# Tuning a minibinder against a bacterial zinc-dependent peptidase

The target was a bacterial zinc-dependent peptidase, or possibly one domain of it, and the binder was a 65-residue miniprotein.

Target sequence: MRPQEPPSKLHIVSLGDTPEDAEERACSAVQSCFGMNCEILSPEPSPEFALDVSRDQYNSLEILDWLENRFPKPDQWILGITNVDLAIPVLTFVFGEARLGGPSAVISTFRLHEEFYGRSADTLVLLSRIEKEAIHEVGHMMGLTHCLDRNCVMYPSNSLSQTDVKSTKLCPECRSNLYS

Starting binder: MSKAEKKEKKIIEKFRKEFGDENVEVKPLVFPDDDDDDDDDFIFEVFIQPKDKKTTVIGLNGLVF

In silico complex, binder last:
């Protein structure tokens, strides 16, 4: 099945307290990479409905379900940004999660902070990581799967070092797959 | 059964147990050109399609419980 044509606008919403400029940086990154306009919505509370108490982590699939029910228009894509730690069963954590072909995705800033790893805060690095995760998950909403080029934003990063190495850009093959 | 096939089978079993047999597809991805890094794990792509929901795609690079 071919991906549904993407809408002209992406809606971005924070779930909980997210870093200053996170929404604007995700917006500019997505517009630069995909040519989508963005609208930033009023923030929502922390996603307590998705909390797995035993792991102290939030189920990203339940967050996707919640976003789709909260913003149900089929031509309205939603990117959630949250400050809580995400996972699904089977995995120790995820940086983000998306529906392939839309309409929703979520990214977490929780493990993108230098402070999580015992280092001093670094806002520029944090915002760079938010850009890459936002582009990656929106890329899935655009119908892209993973790329084996370690410099492509669609490379499946499972650590900060992999995220920091890859670029904010699609490799030529992934970009071709958007418009074929 | 090769080491990669055993790992793929374990990953498939864990995801199918959690999400249901019919809701999971696992697709191995292969690192190109890593001669000395052949002891690195394969990258897997997992597709989870819960009933009445669009597919979620996950790239695995060694983070499975």
């Amino acid at each position: 099945m071919r991906p549904q044509e993407p809408p002209s606008k992406l809606h971005i919403v924070s779930l909980g307290d997210t870093p200053e400029d996170a929404e604007e940086r995700a917006c500019s990154a997505v517009q630069s990479c995909f040519g989508m306009n963005c609208e930033i919505l009023s923030p929502e509370p922390s996603p307590e409905f998705a909390l797995d108490v035993s792991r102290d982590q939030y189920n990203s699939l339940e967050i996707l379900d919640w976003l789709e029910n909260r913003f149900p228009k089929p031509d309205q894509w939603i990117l959630g940004i949250t400050n809580v730690d995400l996972a699904i069963p089977v995995l120790t954590f995820v940086f983000g999660e998306a529906r392939l072909g839309g309409p929703s995705a979520v990214i977490s800033t929780f493990r993108l902070h230098e402070e999580f790893y015992g280092r001093s805060a670094d806002t520029l690095v944090l915002l760079s990581r938010i850009e890459k995760e936002a582009i990656h998950e929106v890329g899935h909403m655009m119908g892209l799967t993973h790329c084996l080029d370690r410099n492509c934003v669609m490379y499946p990063s499972n650590s900060l070092s992999q995220t920091d190495v890859k670029s904010t850009k699609l490799c030529p093959e992934c970009r071709s797959n958007l418009y074929s | 059964m090769s080491k990669a096939e055993k790992k793929e089978k374990k990953i498939i079993e864990k995801f199918r147990k959690e999400f249901g047999d019919e809701n999971v597809e696992v697709k191995p991805l292969v690192f190109p050109d890593d001669d000395d890094d052949d002891d690195d794990d394969f990258i897997f792509e997992v597709f989870i399609q819960p009933k009445d929901k669009k597919t979620t795609v996950i790239g695995l690079n060694g983070l499975v419980f």

The site took in a largely hydrophobic target loop from Ile88 to Phe93, the stretch from Glu97 to Leu100, and neighboring Leu61 and Asp65. It continued past His140 and His146 of the zinc-binding motif to Leu148, Tyr155, Pro156 and Asn158. The binder met this surface with a helix, three strands and their loops.

All structures and binding effects here were computed, and none has been tested experimentally. Each step mutated the running best, initially the starting binder, and was compared with it.

## Step 1: Lys53Ile/Asn61His

These two loop mutations were predicted to impair binding and were dropped. Binder Lys53 had formed a salt bridge with target Asp65, despite lying near positive Arg99. Isoleucine rested against Arg99 but could not pair with the acid. Binder Asn61 had touched target Asn158 and hydrogen-bonded to it through the backbone, whereas histidine found no stable partner. The binder also shifted, and either loss could have mattered.

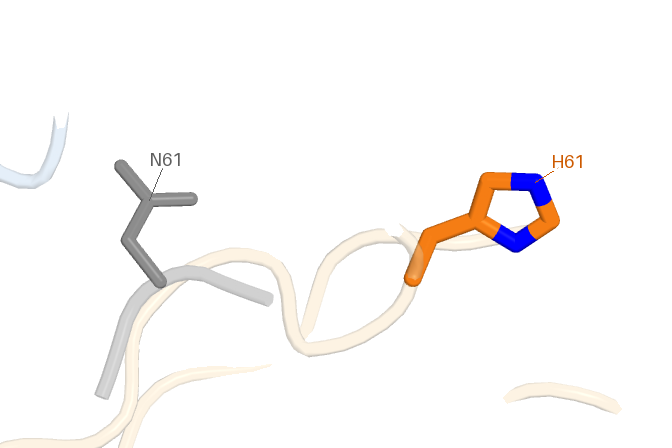
Asn61His, with the old binder overlaid on the new placement and no target residue near enough to draw; close-ups show old side chains in gray, new ones in orange and target residues in blue. Here and below, any dashes link polar atoms that lie close in one sampled model; the description keeps to bonds found in a majority of the models.

## Step 2: Val57Thr

Predicted affinity was essentially unchanged by Val57Thr, so valine stayed. In the binder's third strand, it had packed against target Leu100 and His140. Threonine, similar in shape but more polar, kept His140, lost Leu100 and made a main-chain hydrogen bond with Ala98, apparently an even trade.

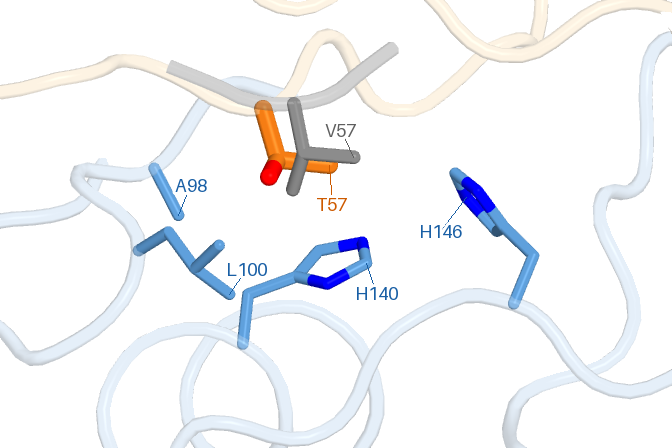
Val57Thr beside target Ala98, Leu100, His140 and His146.

## Step 3: Lys14Glu/Phe47Ala

With Lys14Glu/Phe47Ala, predicted affinity fell, and neither was kept. Binder helix position 14 touched target Val90 with either charge. In the second strand, however, Phe47 had covered target Leu100 and Thr145, which alanine was too short to reach. Losing the ring seemed the likelier cause, although it was never tested alone.

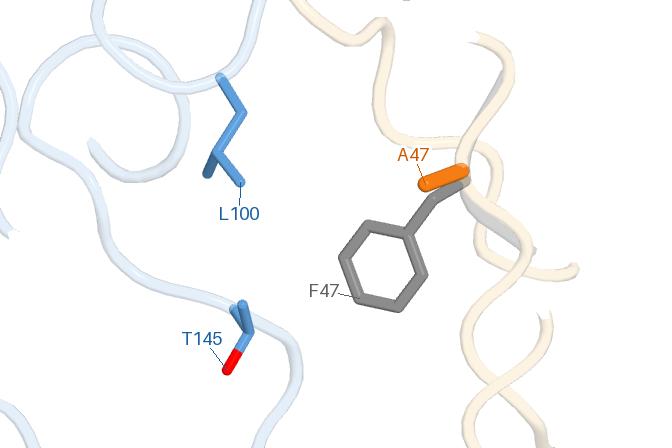
Phe47Ala with target Leu100 and Thr145.

## Step 4: Lys54Trp

Lys54Trp left the modelled interface about as good as before and was not adopted. Both side chains at this binder loop position lay against target Arg99, and the large indole found no additional partner.

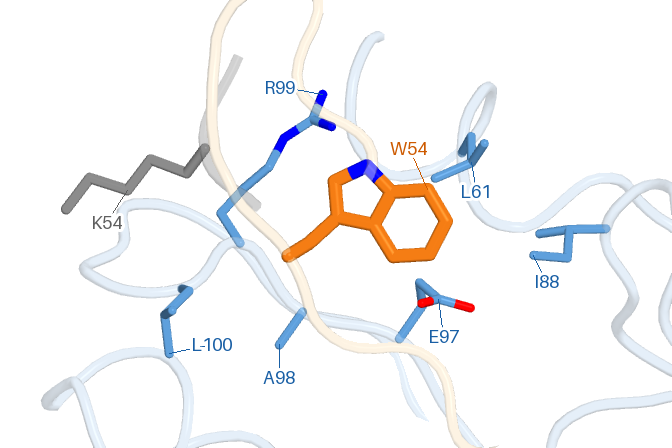
Lys54Trp near target Glu97, Arg99 and Leu100, with the old binder overlaid on the new placement.

## Step 5: Ile43Met/Thr55Met

The two methionines made no appreciable difference to predicted binding and were set aside. In the binder's second strand, Ile43 had contacted target Tyr155 and Pro156, while methionine retained only Pro156. Binder loop residue 55 kept its hydrogen bond to target Leu100, a main-chain interaction that needs no particular side chain.

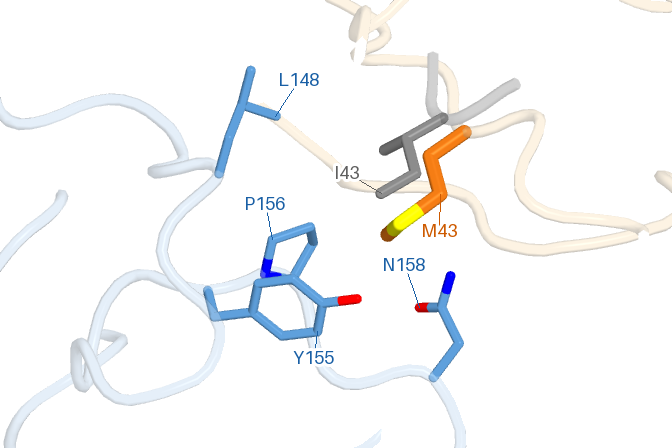
Ile43Met among target Leu148, Tyr155, Pro156 and Asn158.

## Step 6: Glu45Arg

Glu45Arg was predicted to impair binding severely and was rejected. From the binder's second strand, Glu45 had nestled against target Thr145 and His146, hydrogen-bonding to both the backbone and the side chain of the histidine. Arginine is longer, positive and unable to accept hydrogen bonds as a carboxylate does, so it probably removed an anchor. The mutant complex could not be modelled reliably, leaving its contacts unknown.

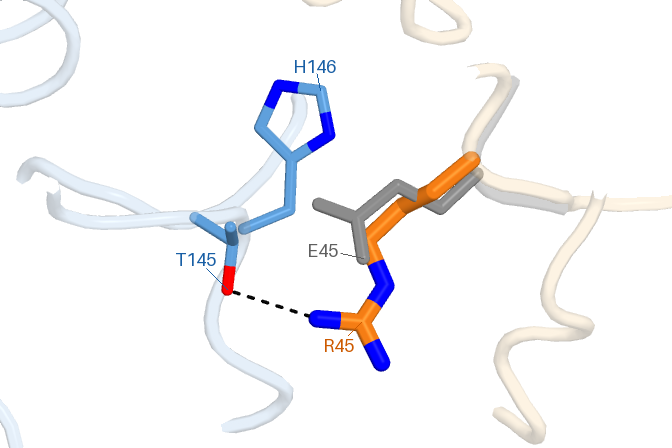
Glu45Arg with target Thr145 and His146.

## Step 7: Thr56Ile/Gly62His

Predicted affinity rose with Thr56Ile/Gly62His, and this became the running best. Thr56, in the binder's third strand, had touched target Leu61 and Glu97 and hydrogen-bonded to Arg99. Isoleucine gave up that bond but packed against all of them, plausibly suiting the leucine and the aliphatic stems of the charged residues.

Binder loop residue Gly62 had only grazed target Asn158, and histidine made no lasting contact. Elsewhere, binder Lys54 gained a hydrogen bond to the target Gly101 backbone, while binder Leu63 let go of Thr92, Phe93 and Asn158. The contacts pointed toward Ile56, but an indirect contribution from His62 could not be excluded.

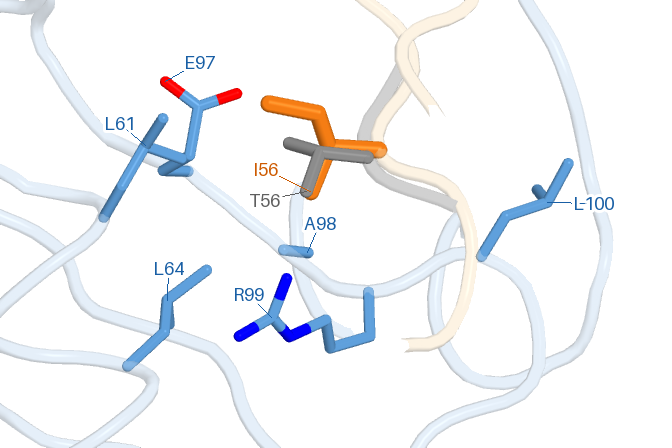
Thr56Ile surrounded by target Leu61, Leu64, Glu97 and Arg99.

## Step 8: Leu60Val

The modelled interface improved with Leu60Val, which was carried into the running best. Both residues in the binder's third strand contacted target Leu91, so the explanation probably lay nearby. Binder Val64 now reached Leu91 too, and Leu63 settled against target Asn158 and Ser159, although a few contacts elsewhere lapsed. The shorter, strand-favoring valine may have let the binder's tail seat better.

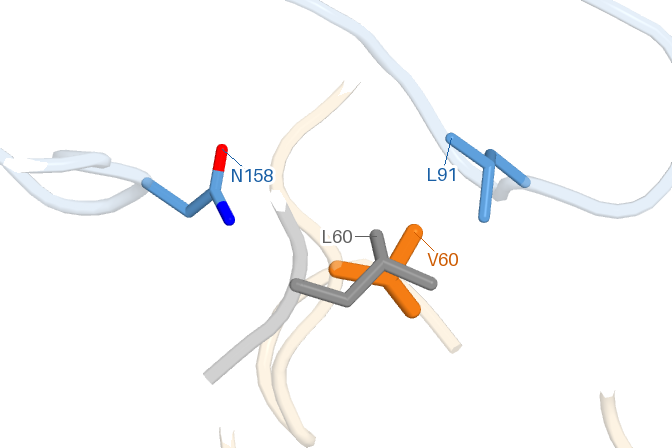
Leu60Val beside target Leu91 and Asn158.

## Step 9: Gln49Asn/Val64Arg

Predicted affinity was far lower for Gln49Asn/Val64Arg, and the pair was discarded. Binder loop position 49 had no persistent target contact in either form. In the tail, Val64 had lain against target Leu91, Phe93 and Asn158, with its backbone hydrogen-bonded to Thr92. Arginine abandoned that niche, bonding instead to the Val90 backbone and approaching target Arg55, and the binder moved. Lost packing and charge repulsion were plausible causes, though Asn49 may have contributed.

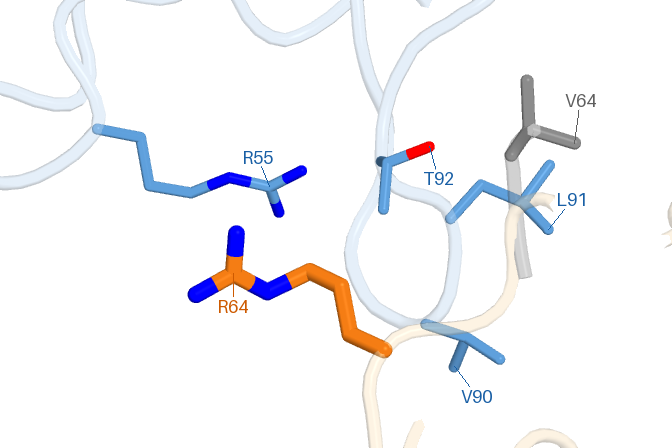
Val64Arg near target Arg55, Val90, Leu91 and Thr92, with the old binder overlaid on the new placement.

## Step 10: Ile58Asp/Val64Arg

This combination lowered predicted affinity and was not retained. Ile58, in the binder's third strand, had packed against target Ile88 and Glu97. Aspartate instead hydrogen-bonded to target His136, His140 and His146, close to the like charge of Glu137. Binder Arg64 again sat by target Arg55, this time also touching Val90, Leu91 and Thr92, and the binder was displaced. The contacts did not explain why the penalty was smaller than in step 9.

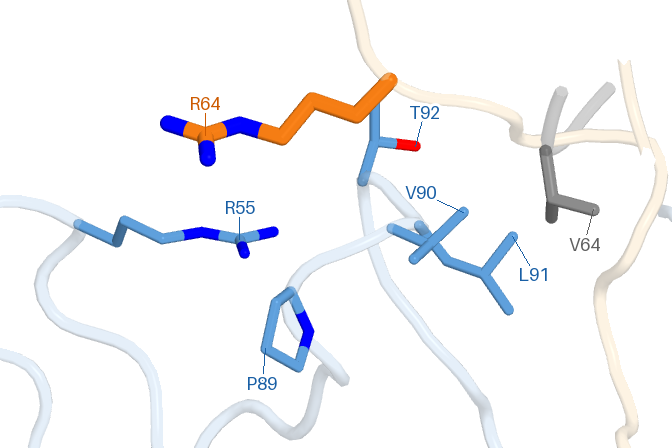
Val64Arg by target Arg55 and Pro89 through Thr92, with the old binder overlaid on the new placement.

## Step 11: Ile56Leu/Ile58Tyr

The modelled interface deteriorated sharply with Ile56Leu/Ile58Tyr, so both isoleucines stayed. Binder Ile56 had fitted among target Leu61, Leu64, Glu97 and Arg99. Leucine moved over to His140 and His146, with a main-chain bond to Ala98. Binder Tyr58 left target Ile88 and Glu97 for His146 and Pro156. The strand had been repositioned, perhaps because of the bulky ring or the loss of β-branching.

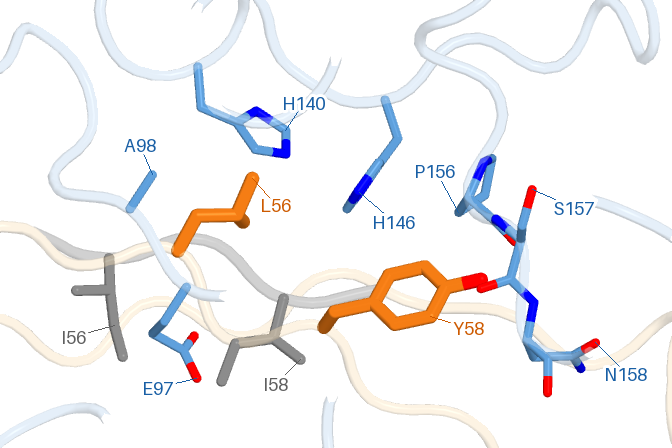
Ile56Leu/Ile58Tyr with target Glu97, Ala98, His140, His146 and Pro156.

## Step 12: Ile58Asp

On its own, Ile58Asp was predicted to impair binding, and it was dropped. The aspartate again exchanged packing on target Ile88 and Glu97 for hydrogen bonds to the histidines beside Glu137. As the binder shifted, its helix residues Lys14 and Phe19 lost target Val90 and Pro89, respectively. The new bonds apparently could not repay the lost packing and the cost of putting one acid near another.

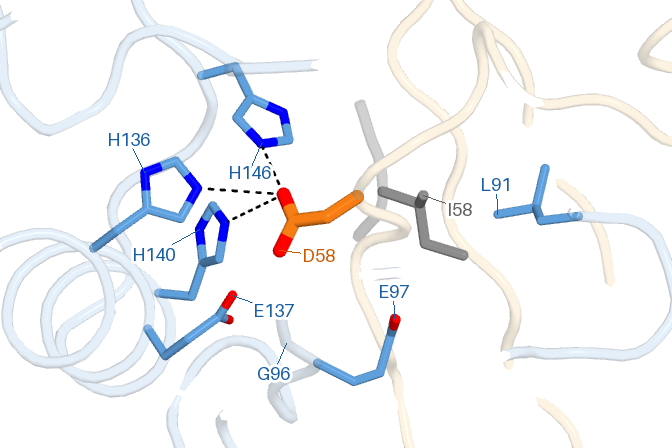
Ile58Asp near target His136, Glu137, His140 and His146.

## Step 13: Lys9Gln/Ile58Asp

Predicted affinity was lower with Lys9Gln/Ile58Asp, leaving the running best unchanged. Binder helix position 9 made no steady contact as either residue. Asp58 repeated its histidine bonds and its approach to target Glu137, and the same helix contacts disappeared. Step 12 suggested that the aspartate was enough to account for the result.

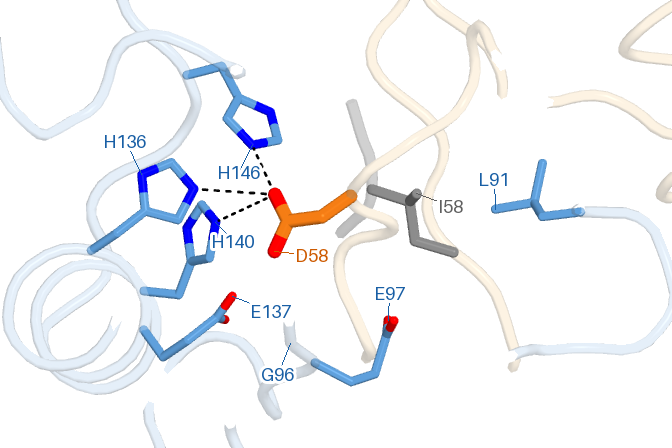
Ile58Asp in the double mutant, with target His136, Glu137, His140 and His146.

## Step 14: Val64Gln

Val64Gln caused predicted affinity to fall and was not kept. Glutamine preserved the binder's backbone bonds to target Thr92 and added hydrogen bonds to Asn158 and the Phe93 backbone. However, it lost target Leu91, and binder Leu63 came away from Asn158 and Ser159. These were the contacts gained in step 8, suggesting that snug packing here was worth more than extra polar bonds.

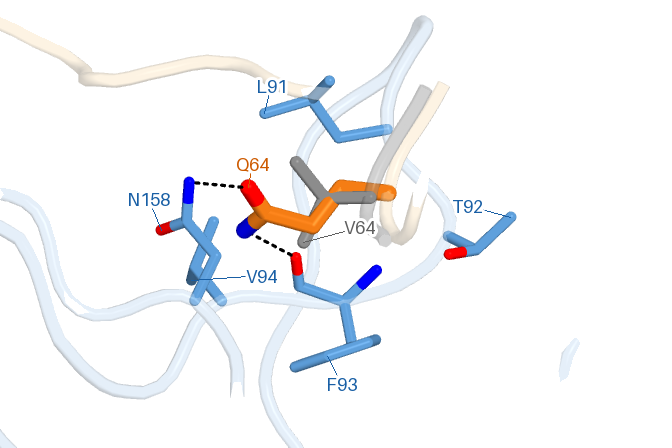
Val64Gln with target Leu91, Thr92, Phe93 and Asn158.

## Step 15: Phe31Met

Predicted binding held level with Phe31Met, and phenylalanine remained. This binder loop residue had touched target Tyr155 in the starting design but no longer engaged the target consistently, and neither did methionine.

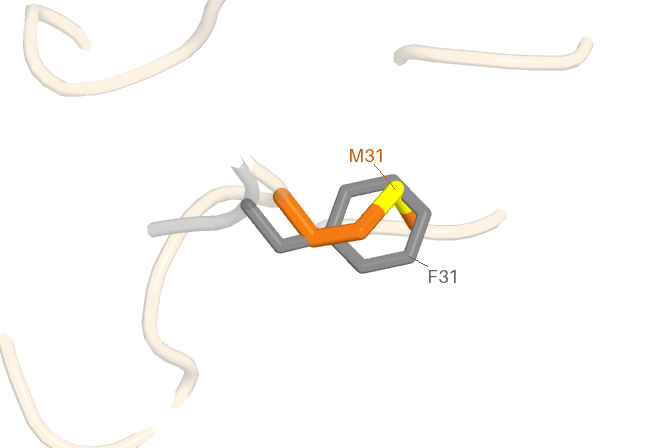
Phe31Met, with no target residue near enough to draw.

## Step 16: Arg16Lys

Arg16Lys had no clear effect on predicted affinity and was not taken up. It conserved the charge at a binder helix position where neither side chain held on to the target.

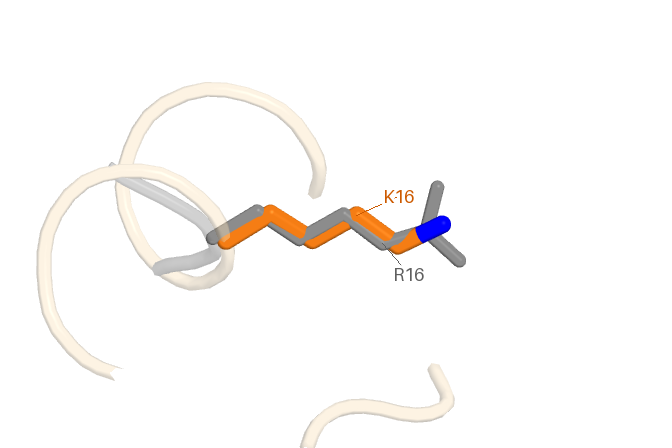
Arg16Lys, with no target residue within drawing range.

## Step 17: Phe19Tyr

The modelled interface neither improved nor deteriorated noticeably with Phe19Tyr, so the running best stood. In the binder's helix, Phe19 had contacted target Leu61 and Pro89, while tyrosine kept only Leu61. Small rearrangements, including binder Phe15 reaching target Ile88, may have compensated.

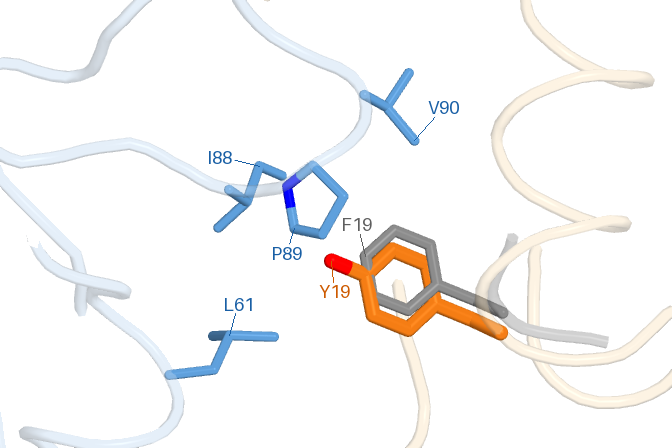
Phe19Tyr beside target Leu61, Ile88, Pro89 and Val90.

## Step 18: Leu29Glu

Predicted affinity fell with Leu29Glu, and leucine was retained. From the binder's first strand, Leu29 had packed against target Leu148, which glutamate only brushed. A charged side chain was presumably a poor partner for that hydrophobic spot.

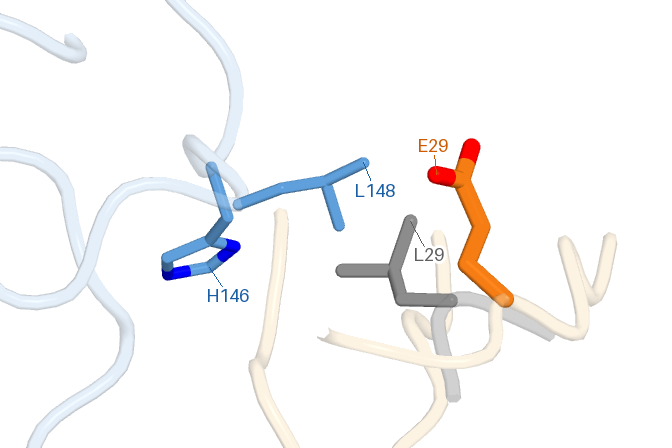
Leu29Glu near target His146 and Leu148.

## The best design and what the target wants

The best design came from step 8 and carried Thr56Ile/Leu60Val/Gly62His. It was predicted to bind far better than the starting binder, with a confidently modelled interface.

Final binder: MSKAEKKEKKIIEKFRKEFGDENVEVKPLVFPDDDDDDDDDFIFEVFIQPKDKKTIVIGVNHLVF

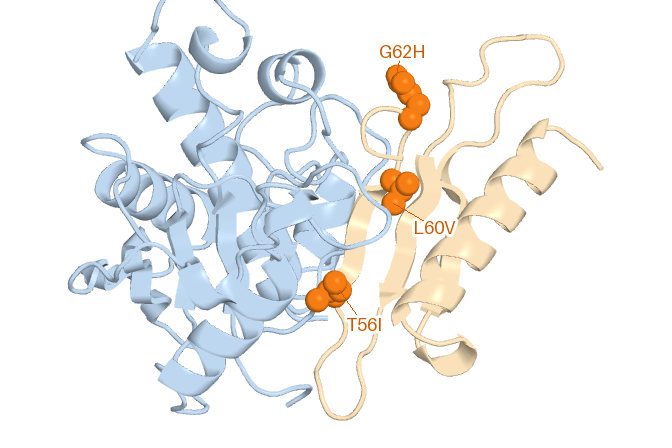
The whole final complex, with the target in pale blue, the binder in pale orange and the side chains that differ from the start as orange spheres.

The predictions favored compact, β-branched hydrophobic residues along the binder's third strand and tail: Ile56 against target Leu61, Leu64 and Arg99, Ile58 against Ile88, Val60 against Leu91, and Val64 against Leu91 and Phe93. They also favored a hydrophobic residue at binder position 29, facing target Leu148, and an acid at 45 to hydrogen-bond with target His146. Binder Phe47, Lys53 and Asn61 looked worth keeping, although each was changed only as part of a pair. The helix, including Phe15 and Phe19, covered the target's Pro89 to Leu91 segment, and binder positions 16, 19, 31, 43, 54, 55 and 57 tolerated the substitutions tried.

The models argued against arginine at binder position 45 and against acids at 29 or 58, the latter lying near target Glu137. Paired mutations also cautioned against arginine at 64, near target Arg55, and against combining Leu56 with Tyr58. At positions 58 and 64, trading close hydrophobic packing for extra hydrogen bonds lowered predicted affinity.